Nanobody substitutions against a Haematospirillum HMA domain-containing protein

A leucine on one helix of this Haematospirillum HMA domain-containing protein sits where the starting nanobody's CDR2 and CDR3 meet. Beside it, CDR2 hydrogen bonds to a target strand, while CDR3 reaches a loop carrying a glutamate. All structures and binding outcomes here are computed, not measured.

Target: MAELTIKISGMTCSGCARTVEKAVMGIPGVTSARVDLSRQEVTLEAQETLQLSTVQKAVEQAGFDIRAD

Starting nanobody: DVQLVESGGGSVQAGGSLRLSCAASGKTISHHTRGWFRQAPGKEREGVAAGWGNGAITYYADSVKGRFTVSLDNAENTVYLQMNSLKPEDTALYYCAANDRHLFSLSLPDAWDYWGQGTQVTVSS

Backbone model:
Amino acid sequence: MAELTIKISGMTCSGCARTVEKAVMGIPGVTSARVDLSRQEVTLEAQETLQLSTVQKAVEQAGFDIRAD
Amino acid sequence: DVQLVESGGGSVQAGGSLRLSCAASGKTISHHTRGWFRQAPGKEREGVAAGWGNGAITYYADSVKGRFTVSLDNAENTVYLQMNSLKPEDTALYYCAANDRHLFSLSLPDAWDYWGQGTQVTVSS
Repeated sequence: MAELTIKISGMTCSGCARTVEKAVMGIPGVTSARVDLSRQEVTLEAQETLQLSTVQKAVEQAGFDIRAD
Repeated sequence: DVQLVESGGGSVQAGGSLRLSCAASGKTISHHTRGWFRQAPGKEREGVAAGWGNGAITYYADSVKGRFTVSLDNAENTVYLQMNSLKPEDTALYYCAANDRHLFSLSLPDAWDYWGQGTQVTVSS
């Protein structure tokens, strides 16, 4: 298991945080998710075989984008 | 066909900061996972930090969380490691690495396809 942090654009409210949390928890191999609204980040615990493009797709399908900053 | 060249290493006192750079040439690696490993004398190479999606997804070894920041610049085909609050135990040869398998695992060095020659970081107390 490994821990990774994802920067999310537009995640500014608790409802947004819950939507992102549900989306990433639906990815096979993800065992936990923690949201930090002040940083607009979600931290996942996941299997190290998880494809990172799958994470991006799940976030985008939930209506958000990952951001680089 | 990809060459990675690290720079920015050096000597610094404990509590200091350094920023490492790793420039890639030969082809664009913007879709690769890029990361940093380090090897201290007499120790095995260990993963330090990695990034994907121009830095949108990041991963850190527990020993460096909160002190080190990985960042990616796809326009410059470069990855950076900002090292703050340095400790003597951070002394090592630091390697830049990349893979195109979209893997973020720091515990699997054999899964990384491209490696630089390393840059020395020395932290004195």

Numbering runs sequentially along each chain, with no antibody scheme. Substitutions are always in the binder, and each trial builds on the best design so far, the baseline.

1. Given R101Q, the binder is predicted to bind about as well as before. Arg101 in CDR3 hydrogen bonds to the target's Gln51 through its backbone, and glutamine keeps that bond, which suggests the positive charge matters little. The baseline stays.

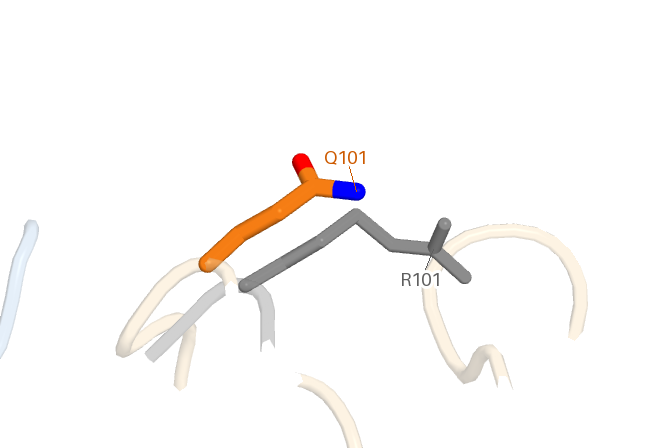
R101Q, with no target residue near enough to draw; close-ups show old side chains in gray, new ones in orange and target residues in blue. Only one of the repeated predictions is pictured each time, with dashes for its possible hydrogen bonds; the description keeps to bonds found in a majority of the models.

2. The predicted outcome for S107D + D113A is a large loss. In CDR3, Ser107 hydrogen bonds to the target's Glu48, while Asp113 has no steady contact. The variant cannot be placed reliably on the target. An aspartate facing a glutamate could be repelled, but the two substitutions are not separated. Both are dropped.

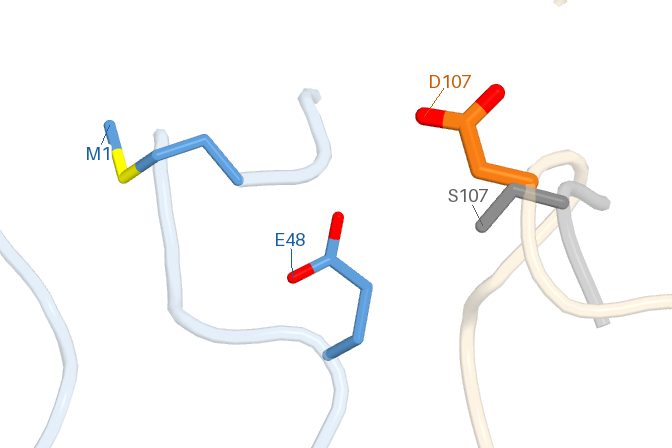
S107D with the target's Met1 and Glu48.

3. With A56D, the computed verdict is severe impairment. Ala56 in CDR2 pairs its backbone with the target's Lys7 and rests against Ile66 and Arg67. Aspartate yields no dependable complex despite those basic neighbours, probably because a larger, charged group fits poorly against the strands. Alanine stays.

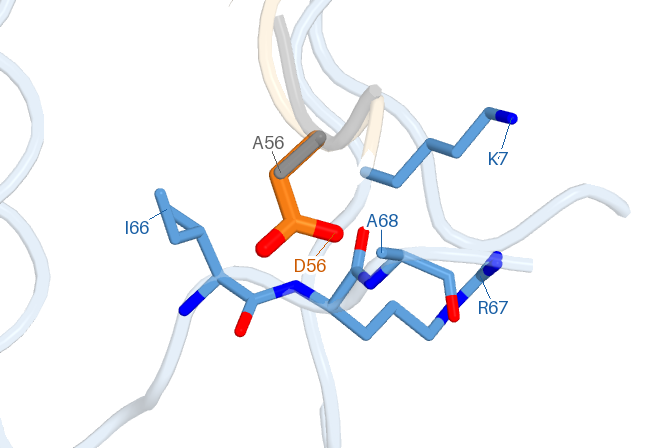
A56D laid onto the earlier pose, with the target's Lys7, Ile66, Arg67 and Ala68.

4. T58M is expected to weaken binding. Thr58 in CDR2 makes a backbone hydrogen bond with the backbone of the target's Thr5, and with methionine the binding mode becomes uncertain. Beta-branched threonine favors an extended chain, so it may support this pairing better. It is retained.

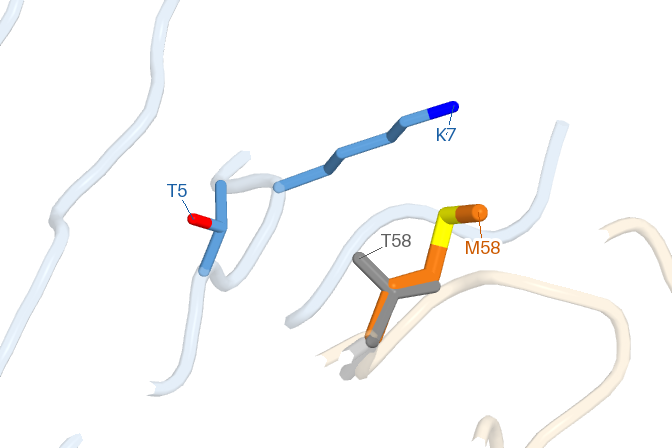
T58M with the target's Thr5 and Lys7.

5. Against the baseline, S105R + L108P is a heavy predicted loss. In CDR3, Ser105 hydrogen bonds to and lies against the target's Glu48, which Leu108 only grazes. Arginine might complement that charge, yet no convincing complex emerges. Its bulk or proline's constraint on the backbone could be responsible, and neither is kept.

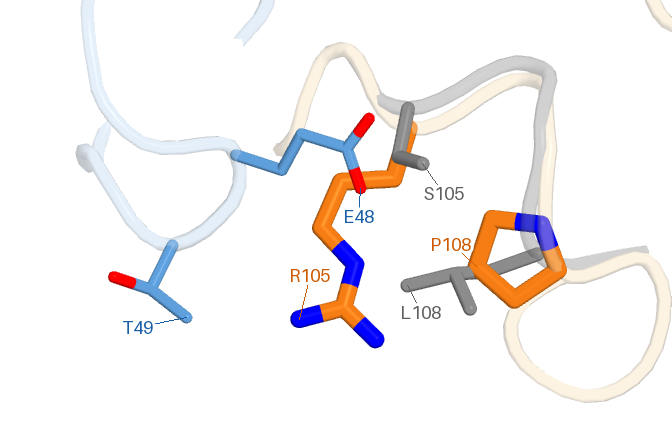
S105R + L108P with the target's Glu48 and Thr49.

6. If I57R + F104L is introduced, the predicted result is major impairment. Ile57 in CDR2 nestles among the target's Leu4, Ile6, Leu52 and Val55, and Phe104 in CDR3 also covers Leu4 and Leu52. The variant finds no clear orientation. Putting a charge in this hydrophobic patch is plausibly costly, as is shrinking the ring beside it. The baseline stands.

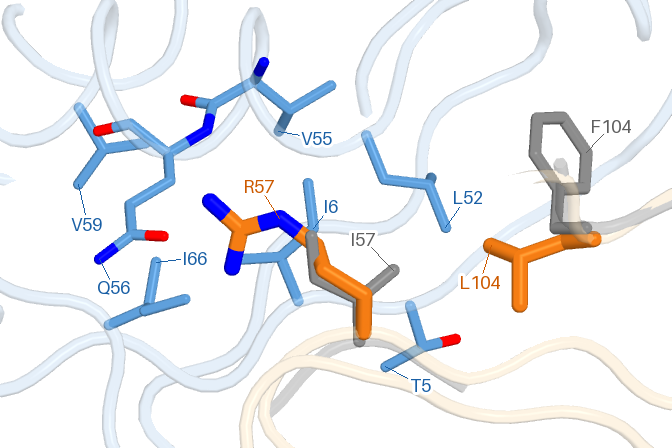
I57R + F104L laid onto the earlier pose, with target residues including Ile6, Leu52 and Val55.

7. Given Y59H + R101H, the binder is expected to bind much worse. Tyr59 in CDR2 lies over the target's Ala2, Glu3 and Leu4, and Arg101 has its backbone bond to Gln51. The new model is too uncertain to show what either histidine does, so the cause stays open. Both are discarded.

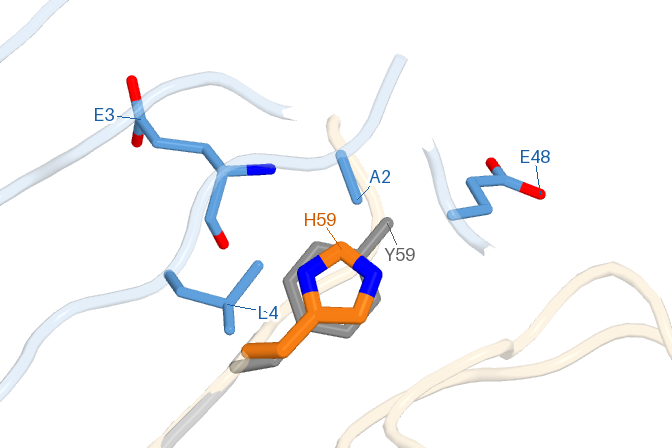
Y59H with the target's Ala2, Glu3, Leu4 and Glu48.

8. The computed outcome for H102G is a gain. This CDR3 position hydrogen bonds to the target's Leu52, backbone to backbone, both before and after, while the binder's Arg101 loses its bond to Gln51. The contacts alone don't explain the gain, though glycine may let the loop settle with less strain. This becomes the baseline.

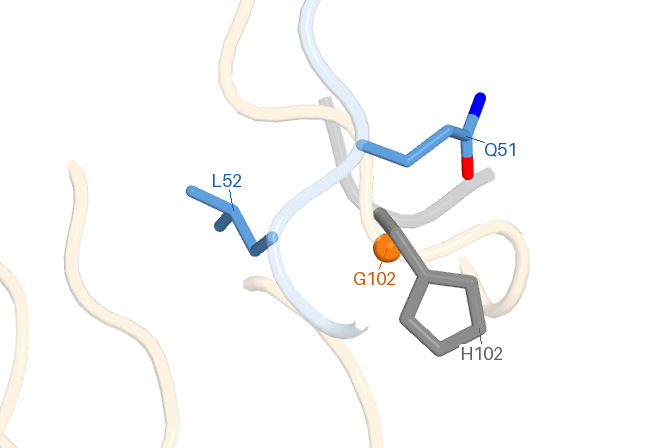
H102G with the target's Gln51 and Leu52.

9. With G55D + L103Y, the modelled verdict is impairment. Gly55 in CDR2 only brushes the target's Lys7, and Leu103 in CDR3 skims the stretch from Thr49 to Leu52. The variant's placement is unreliable. Both substitutions add bulk near the target, and losing glycine could also strain CDR2. Neither carries forward.

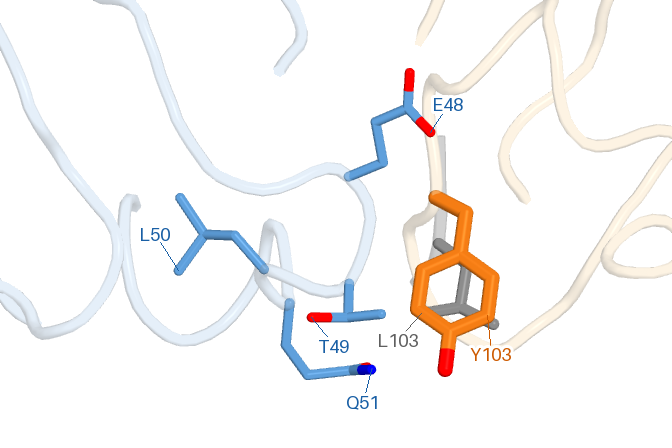
L103Y with the target's Glu48, Thr49, Leu50 and Gln51.

10. W52L + S107I is expected to weaken binding sharply. The binder's Trp52 in CDR2 spans the target's Leu52, Ser53, Gln56 and Ile66, and its Ser107 hydrogen bonds to Glu48. No trustworthy arrangement results. Leucine offers less surface and isoleucine has no hydroxyl, so either could hurt. The baseline holds.

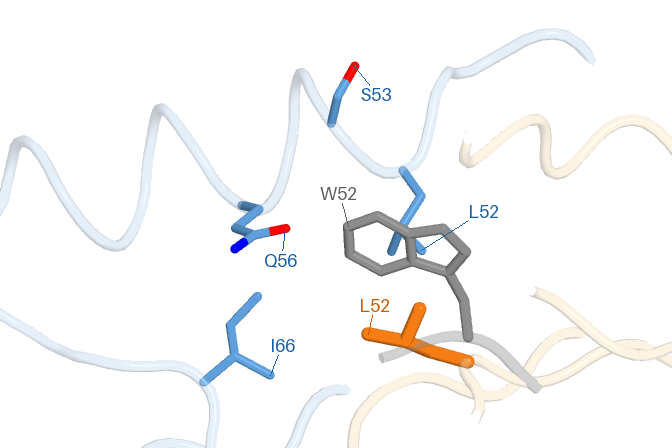
W52L with the target's Leu52, Ser53, Gln56 and Ile66.

11. Relative to the baseline, Y59F + R101D is a predicted gain. Tyr59 contacts the target's Ala2 and Leu4, whereas phenylalanine keeps only Leu4. Position 101 hardly reaches Gln51 as either residue. The binder's Phe104 picks up the target's Ala46 and Gln47, so the benefit may come from repacking nearby. Both substitutions enter the baseline.

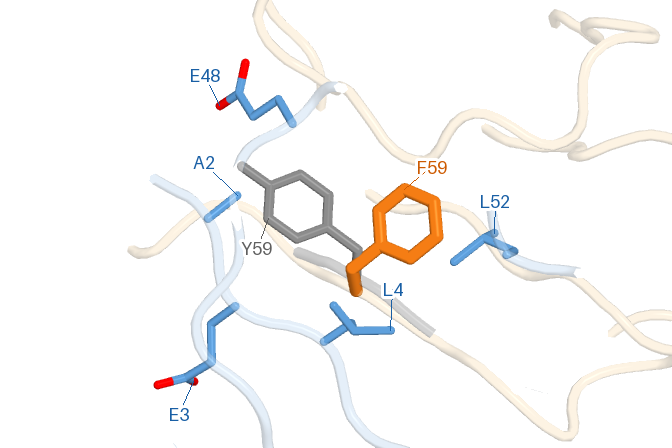
Y59F with the target's Ala2, Glu3, Leu4, Glu48 and Leu52.

12. If T33I is introduced, the prediction is improvement. This CDR1 position makes only glancing contact with the target's Leu52 before and after. The binder's Phe59 gains the target's Ala2, Glu3 and Glu48, while its Trp52 loses Ser53 and Gln56 and its Ala56 loses Ile66. Isoleucine may suit the hydrophobic surroundings and shift the loops indirectly. It joins the baseline.

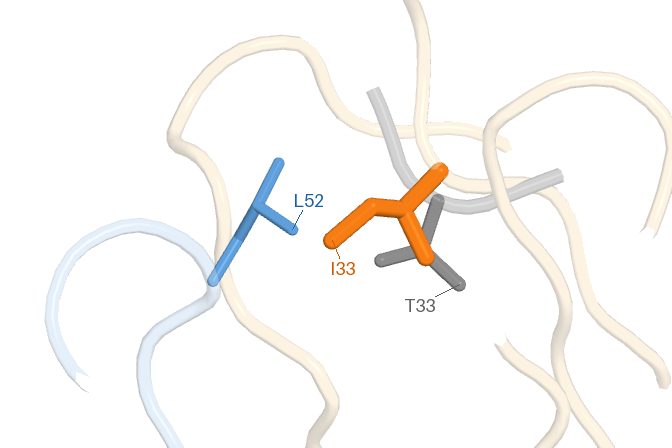
T33I with the target's Leu52.

13. Given F59W, the binder is predicted to bind worse. Phe59 contacts the target's Ala2, Glu3, Leu4, Glu48 and Leu50; tryptophan gives up Glu3 and adds Ala46 and Gln47. The binder's Ile57 gains contact with Ile6, but its Asp62 and Ser107 lose hydrogen bonds to the target's Met1 and Thr49. The bigger ring may disturb its neighbours, and it is dropped.

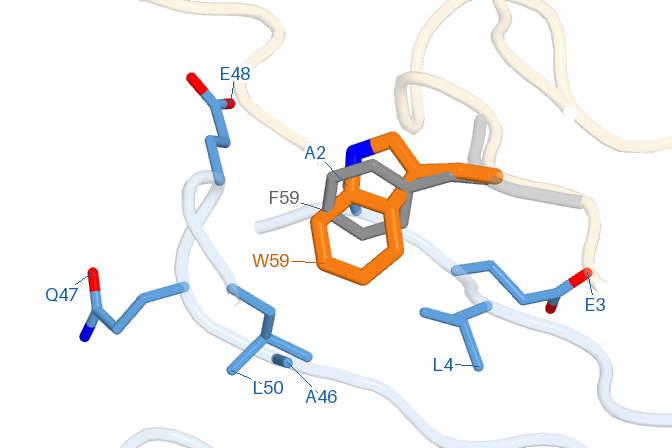
F59W with target residues including Leu4, Ala46, Gln47 and Glu48.

14. The predicted outcome for F59T + D101R is a gain. Thr59 trades the ring's broad packing for a hydrogen bond to the target's Glu3 backbone. The restored Arg101 bonds through its backbone to Gln51, which aspartate scarcely reached. The binder's Trp52 regains the target's Gln56 and its Ala56 meets Ile66 and Arg67, although its Tyr60 and Asp62 lose backbone bonds to Glu3 and Met1. Credit cannot be divided, and both substitutions carry forward.

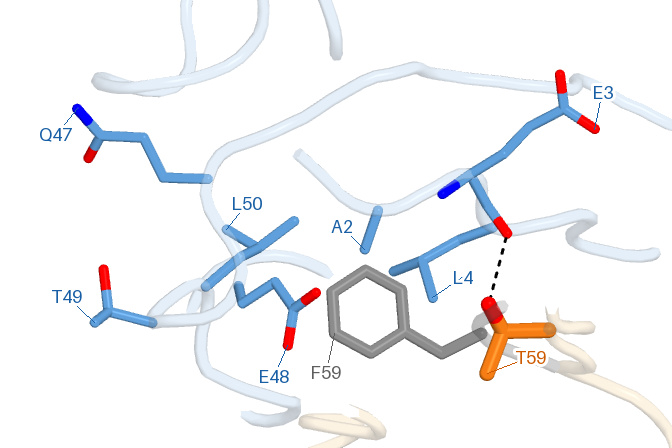
F59T with target residues including Ala2, Glu3, Leu4 and Glu48.

15. With S105D, the computed verdict is severe impairment. Ser105 by now makes only marginal contact with the target's Glu48. Aspartate hydrogen bonds to and presses against the target's Thr49, but the binder's Leu103 loses Thr49 and its Ser107 loses the bond to Glu48. A larger side chain may displace these neighbours, with charge repulsion from Glu48 perhaps adding to the cost. Serine stays.

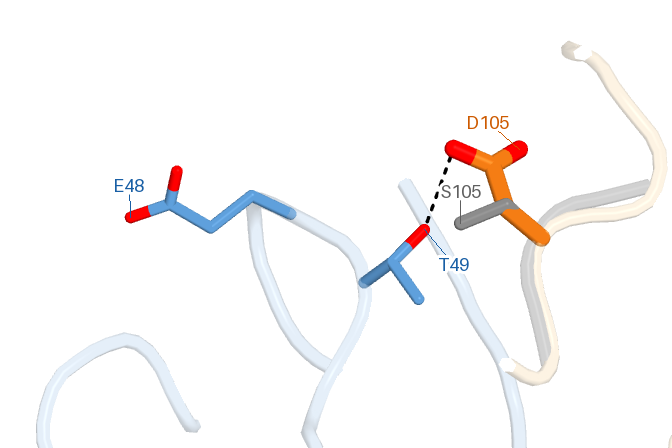
S105D with the target's Glu48 and Thr49.

16. L103N + S105H is expected to weaken binding. Leu103 rests on the target's Thr49, whereas asparagine just grazes Gln51. Histidine replaces serine's faint contact with a hydrogen bond to the target's Glu48 backbone and packing against Glu48 and Thr49. These additions apparently fail to offset lost leucine packing or crowding of the loop. The baseline is unchanged.

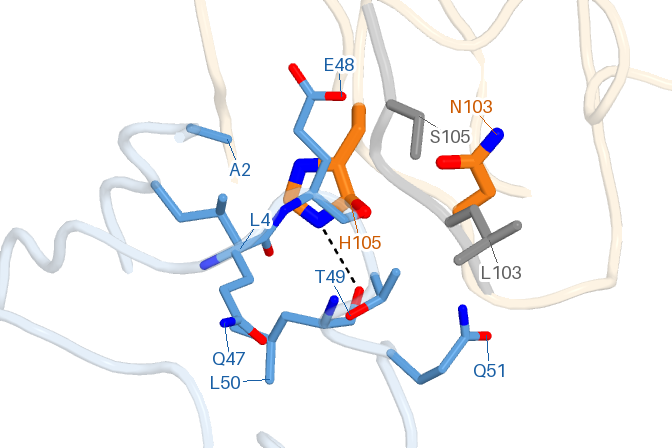
L103N + S105H with target residues including Glu48, Thr49, Leu50 and Gln51.

The best design comes from trial 14 and differs from the start by T33I + Y59T + H102G. It is predicted to bind far better, with a confidently modelled interface.

Final nanobody: DVQLVESGGGSVQAGGSLRLSCAASGKTISHHIRGWFRQAPGKEREGVAAGWGNGAITTYADSVKGRFTVSLDNAENTVYLQMNSLKPEDTALYYCAANDRGLFSLSLPDAWDYWGQGTQVTVSS

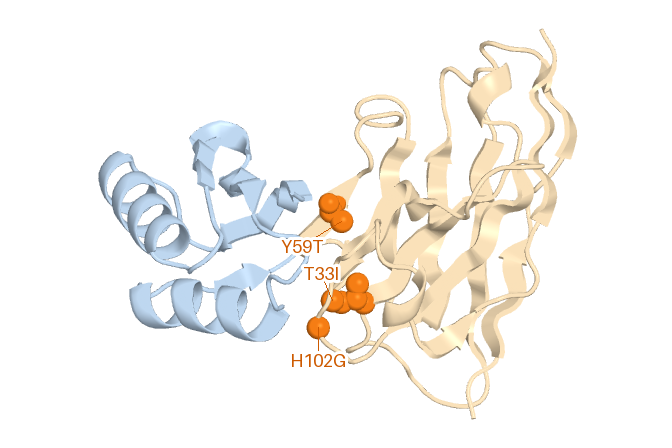
The final complex, with the target pale blue, the binder pale orange and side chains that differ from the start as orange spheres.

The predictions favor a binder that covers the target's Leu4, Ile6, Leu52 and Ile66 with hydrophobic side chains, here Trp52, Ile57 and Phe104, with Ile33 nearby. Along the target's strand, they favor a small Ala56 and a beta-branched Thr58 pairing with Lys7 and Thr5. Next to these, the binder's Thr59 bonds to the target's Glu3 backbone, and framework Lys65 forms a salt bridge with the same residue.

In CDR3, positions 101 and 102 bond to the target's Gln51 and Leu52 through their backbones, with glycine preferred over histidine at 102. The binder's Leu103 covers the target's Thr49, and its Ser107 hydroxyl and Leu106 backbone engage Glu48, with a small serine best left at 105.

The clearest things to avoid are aspartate at 56 or 105, methionine at 58 and tryptophan at 59. Charge at 57, smaller side chains at 52 or 104 and replacing Ser107 also look risky, though each was tested only alongside another substitution.